Mutating a minibinder against a TusA family sulfurtransferase

Our target is a sulfurtransferase TusA family protein from Vibrionaceae.

Target sequence: MEPVLLNLTTERCPMALLLAKRAAQSLNVGDKLEIHITDTGARQDIPRYLSNHGFIIDVQLDNRQVLEIIVTKRQ

Starting binder sequence: LFLELVDSIIRNEGKSPITAAAVVANGYIDLLRDFVKMGTVTKRTLRKFIAQFETGKNEIIRKNGKYAKEIRAIMESAKRTMYEVLKFAPN

Modelled complex:
């Protein structure tokens, strides 16, 4: 199943987290959300927030330039 | 940045500009509460976030002049709530 892409590479917190939270909350079980993040704060806050709020985070790429994650809803 | 989210809510969820502003304002309040719960931000950082909200408020009102009075009332009320949340953040 192709993930829906949320590109946050031009965003900083708090807006980056707000957008990620809203996109994740719209997920149904079985849907995948791919998120791209560059801001140092957002790279820490978004995965932490989502994993504490019932989502599973799968890191696809983590380098100096970008964090790419796949978010799915835990049942 | 707020303007893009508000526009998306209007366009994709079929909400009025007044309702969209309320959704964004309430989401912002909850986000600040989440930051306080996480313990990862200071009062100084939250003040910066509230200042960004103020800028977003002005942009939304400017674009939605027909509803400016109602949007301002909603967003000013939300800002007061954000300052109450700020009290619980560490210095």

Every structure and every effect on binding here is a computer prediction, not a measurement.

1. We begin with L31F, in the binder's second helix, and computed binding goes down. Leu31 rests against the target's Pro14, Leu17 and Leu18, whereas the phenylalanine variant cannot be placed with confidence. The patch is hydrophobic, but a rigid ring may be too large for it. The starting design remains the running best.

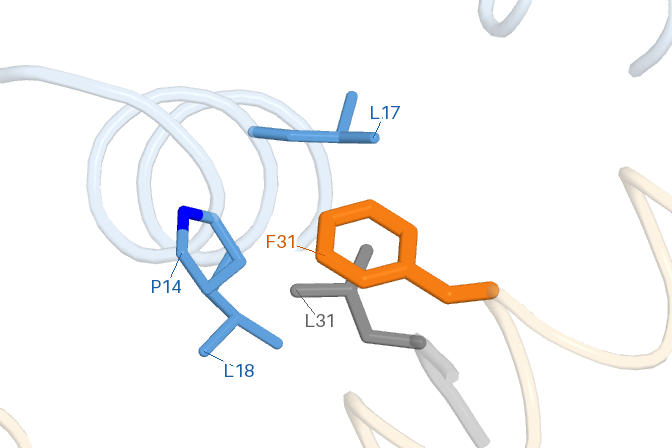
L31F beside target Pro14, Leu17 and Leu18, with the old side chain in gray, the new one in orange and target residues in blue. Here and below, any dashes link polar atoms that lie close in one sampled model; the discussion ignores those that don't recur across predictions.

2. G27V, one turn earlier in that helix, also ranks lower. Gly27 only grazes the target's Leu18, and with valine there is no reliable model of the complex. Perhaps the helix needs to approach more closely than a branched side chain allows.

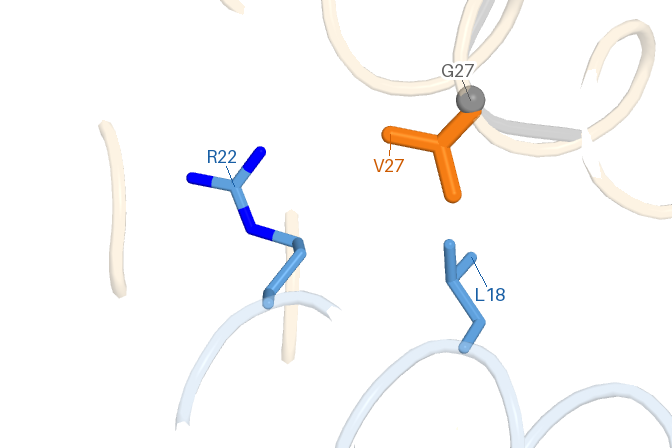
G27V, overlaid on the earlier design's pose, with target Leu18 and Arg22.

3. In the third helix we try F49Y, which scores above the running best. Both rings lie against the target's Cys13 and Pro14, so the contacts alone do not explain the gain. Tyrosine keeps the aromatic surface and adds a hydroxyl, which might suit a partly exposed spot. We carry F49Y forward.

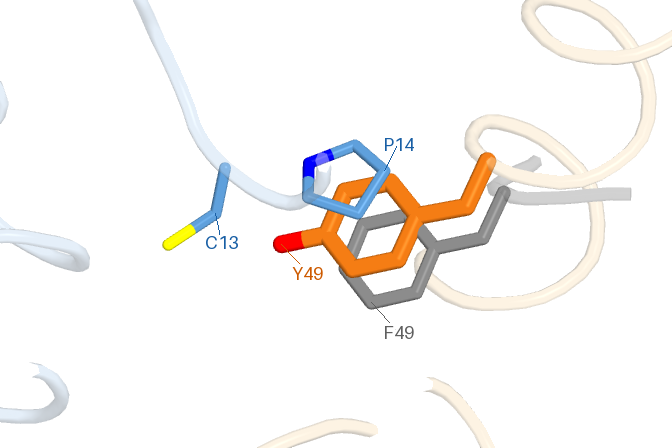
F49Y next to target Cys13 and Pro14.

4. With D34A, in the second helix, computed binding goes down. Asp34 forms a salt bridge with the target's Lys21 and touches the target's own Tyr49. Alanine keeps only the tyrosine contact. The binder's Asp30 now pairs with Lys21, but apparently that does not make up for the loss.

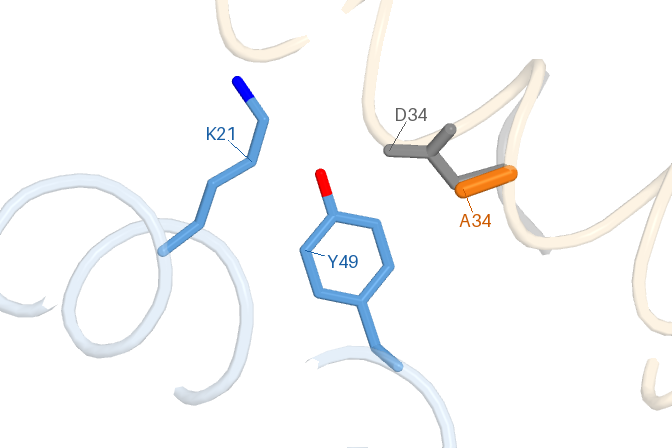
D34A with target Lys21 and Tyr49.

5. The mutation I9Q, in the first helix, scores below the running best. Ile9 just brushes the target's Arg22, and the glutamine variant has no dependable placement. So light a contact explains little, though isoleucine may also help the binder's own helices pack together.

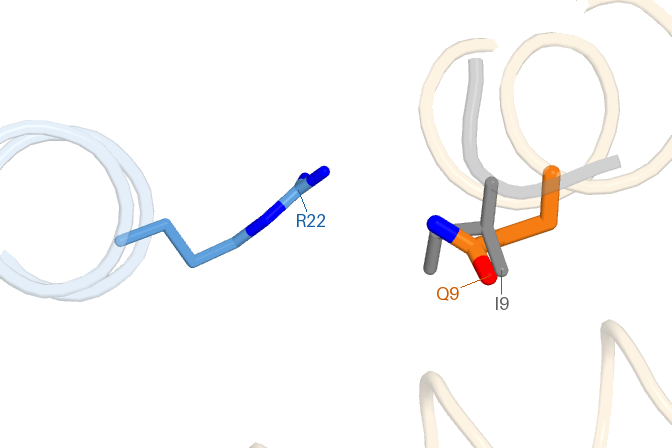
I9Q near target Arg22.

6. This trial combines E13F in the first helix with V23M in the second, and the pair ranks far lower. Beforehand, Glu13 makes a salt bridge with the target's Arg22, which Val23 scarcely reaches. Afterward, the arrangement of the complex is uncertain. Losing the charge pair is a plausible cause, but we cannot separate the two mutations.

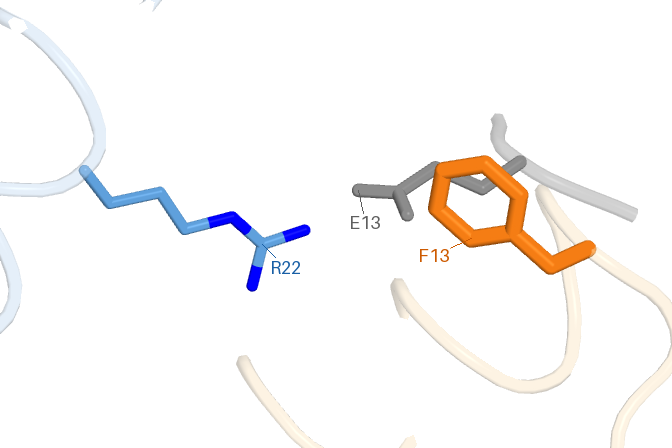
E13F and target Arg22.

7. Now L5F, in the first helix, and computed binding goes down. Leu5 sits against the target's Leu18 and Arg22, and phenylalanine keeps both while adding Leu19. Touching more residues need not mean fitting better, and the flat ring may match this surface less well than leucine does.

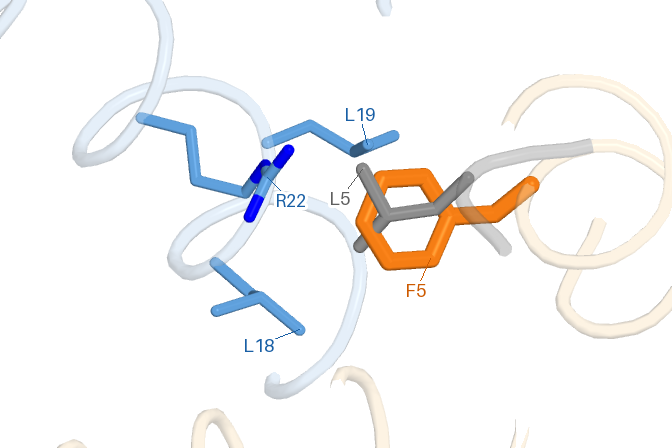
L5F among target Leu18, Leu19 and Arg22.

8. At the same position, L5R scores far below the running best. Leucine's packing against target Leu18 and Arg22 gives way to a complex that cannot be confidently modelled. A likely reason is that we have put a positive charge on a largely hydrophobic patch, right beside another arginine.

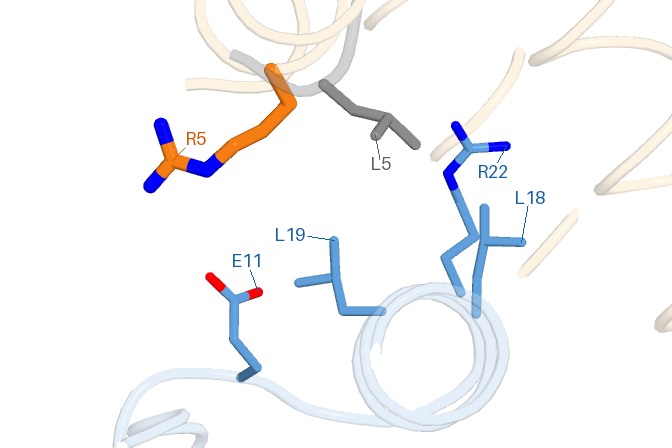
L5R, overlaid on the earlier design's pose, with target Glu11, Leu18, Leu19 and Arg22.

9. What about L5I? It too ranks far lower, and no trustworthy pose replaces the one in which leucine meets target Leu18 and Arg22. Isoleucine is the same size and similarly hydrophobic, but it branches closer to the backbone. Taken together, the substitutions here suggest that leucine's particular shape matters.

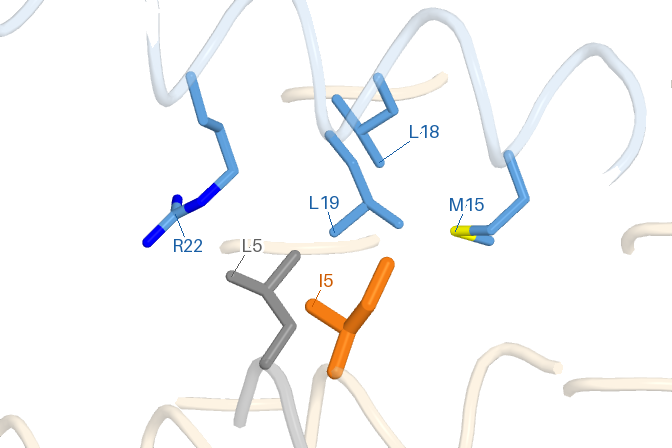
L5I with target Met15, Leu18, Leu19 and Arg22.

10. We return to the second helix with L31T, and computed binding goes up sharply. Threonine touches target Pro14, Leu17 and Leu18, just as leucine does. The difference lies with its neighbors: binder Tyr28 gains contacts with target Met15 and Leu18, and binder Leu32 reaches Pro14. A smaller side chain may let the helix settle closer, which would also fit the drop with phenylalanine. L31T joins F49Y in the running best.

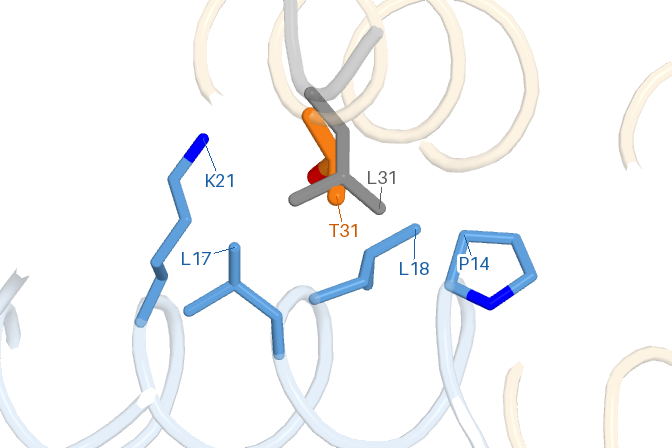
L31T with target Pro14, Leu17, Leu18 and Lys21.

11. V23W, earlier in that helix, scores below the new running best. Valine makes glancing contact with the target's Arg22, while tryptophan, for all its size, finds no lasting partner on the target. The contacts say little about the decline, though the ring may crowd the binder itself.

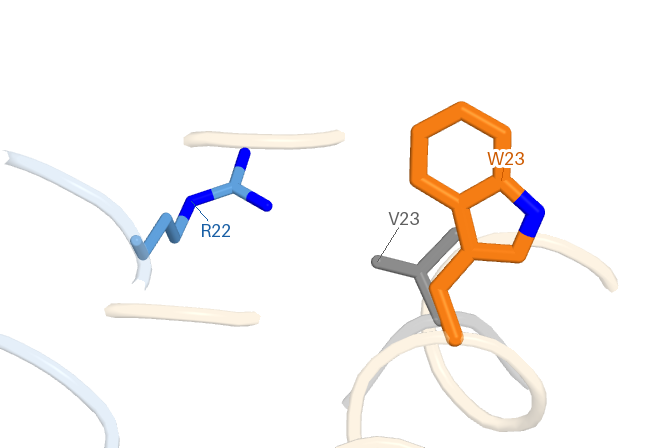
V23W near target Arg22.

12. Farther along the second helix comes M38Y, and computed binding goes down steeply. Met38 lies against the target's Asp45, Arg48 and Tyr49. The new ring keeps target Tyr49 but trades the others for Asn52 and His53, with a hydrogen bond to the histidine. Meanwhile, binder Thr31 loses target Leu18, and binder Thr40 loses Asp45. Flexible methionine seems to follow this surface in a way that a stiff ring cannot, even with an added hydrogen bond.

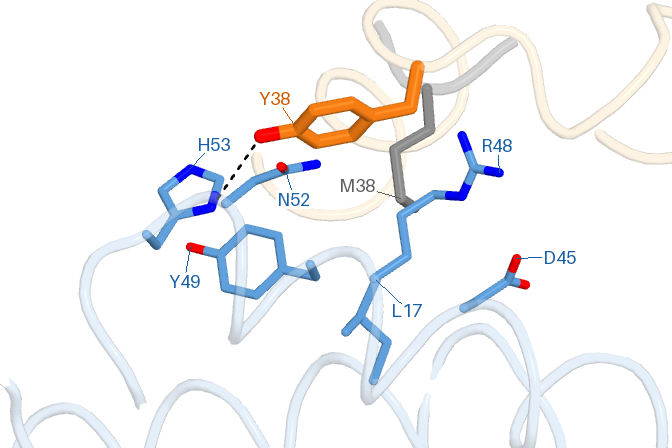
M38Y with target Leu17, Asp45, Arg48, Tyr49, Asn52 and His53.

13. Together, L1I at the binder's N-terminus and Y49H in its third helix rank lower. Position 1 exchanges a backbone hydrogen bond to target Glu11 for packing against Glu11 and Met15. Histidine keeps target Pro14 but loses Cys13, and binder Thr31 parts from target Leu18. The missing hydrogen bond, the smaller ring or both could be responsible.

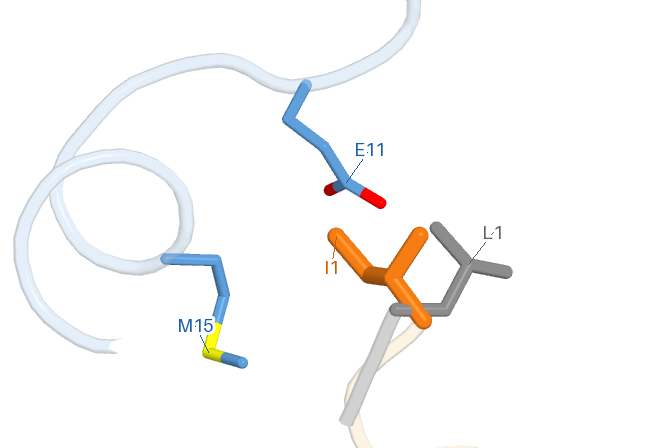
L1I beside target Glu11 and Met15.

14. D34L, back in the second helix, scores far below the running best. Leucine touches the target's Leu17 and Tyr49 but cannot keep the salt bridge to Lys21, and binder Met38 comes away from target Arg48 and Tyr49. As with alanine, the lost charge probably matters, and leucine's bulk may also unsettle the next helical turn.

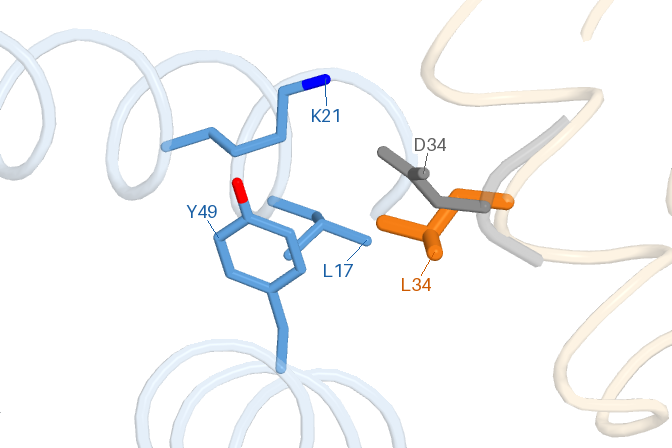
D34L with target Leu17, Lys21 and Tyr49.

15. Pairing L5W in the first helix with L32H in the second sends computed binding far down. In the running best, Leu5 meets target Leu19 and Arg22, and Leu32 meets target Pro14. The variant has no convincing docked arrangement. Tryptophan may be too bulky and histidine too polar, but this trial cannot apportion the effect.

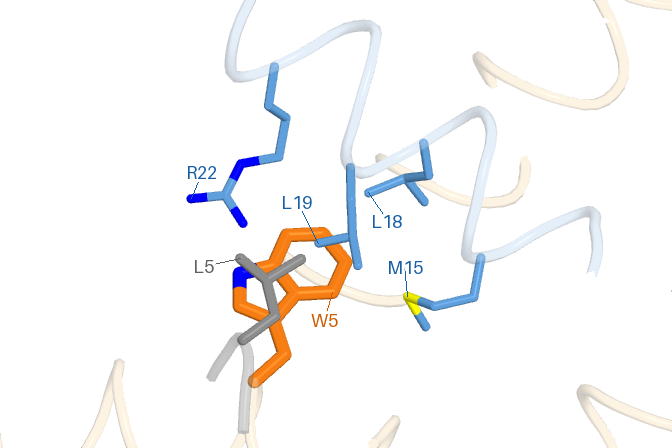
L5W with target Met15, Leu18, Leu19 and Arg22.

16. With L1S at the N-terminus and T19Q in the second helix, the design ranks higher. Ser1 keeps the backbone hydrogen bond to target Glu11, and binder position 19 has no persistent target contact before or after. Target Leu18 gains binder Leu5 while losing Tyr28 and Thr31, and binder Thr40 leaves target Asp45. These shifts offer no clear explanation, and neither mutation can take the credit alone. We keep both.

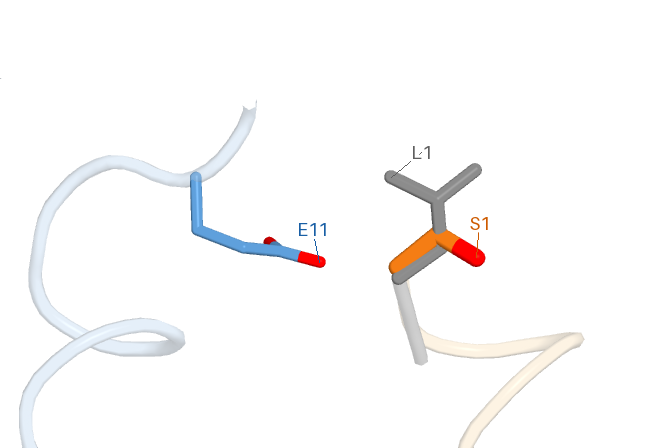
L1S next to target Glu11.

The best design overall carries L1S, T19Q, L31T and F49Y. It ranks far higher than the start, and its interface is predicted with confidence.

Final sequence: SFLELVDSIIRNEGKSPIQAAAVVANGYIDTLRDFVKMGTVTKRTLRKYIAQFETGKNEIIRKNGKYAKEIRAIMESAKRTMYEVLKFAPN

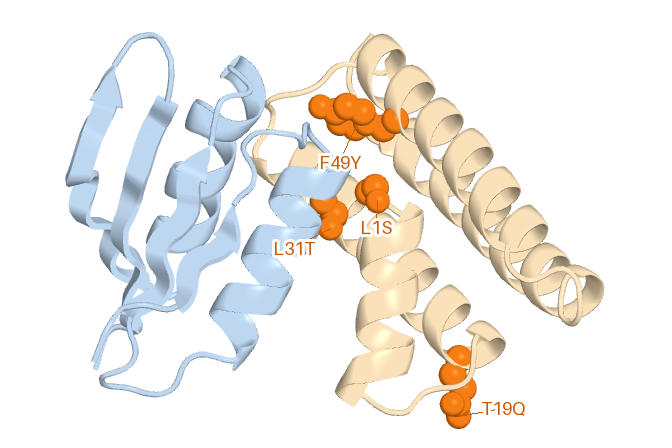
The whole final complex, with the target in pale blue, the binder in pale orange and the side chains that differ from the start as orange spheres.

So what does this target want from a binder? The predictions favor closely fitted packing around its Cys13, Pro14 and Leu17, supplied by binder Tyr28, Thr31, Leu32, Phe35 and Tyr49. At binder position 31 they prefer compact threonine to leucine or phenylalanine, at 27 glycine to valine, and at 49 tyrosine to phenylalanine. In the first helix, Phe2 covers target Met15, and position 5 does best as leucine, against target Leu18, Leu19 and Arg22. At binder position 38, flexible methionine is favored against target Arg48 and Tyr49.

Around that packing, the predictions favor acidic partners for the target's positive charges: binder Asp34 for Lys21 and, less certainly, binder Glu13 for Arg22. A serine at the N-terminus is enough to keep the backbone hydrogen bond to target Glu11. They argue against removing those salt bridges, placing a positive charge or a beta-branched side chain at binder position 5, and introducing aromatic rings at binder positions 5, 23, 31 or 38, even where the ring makes new contacts.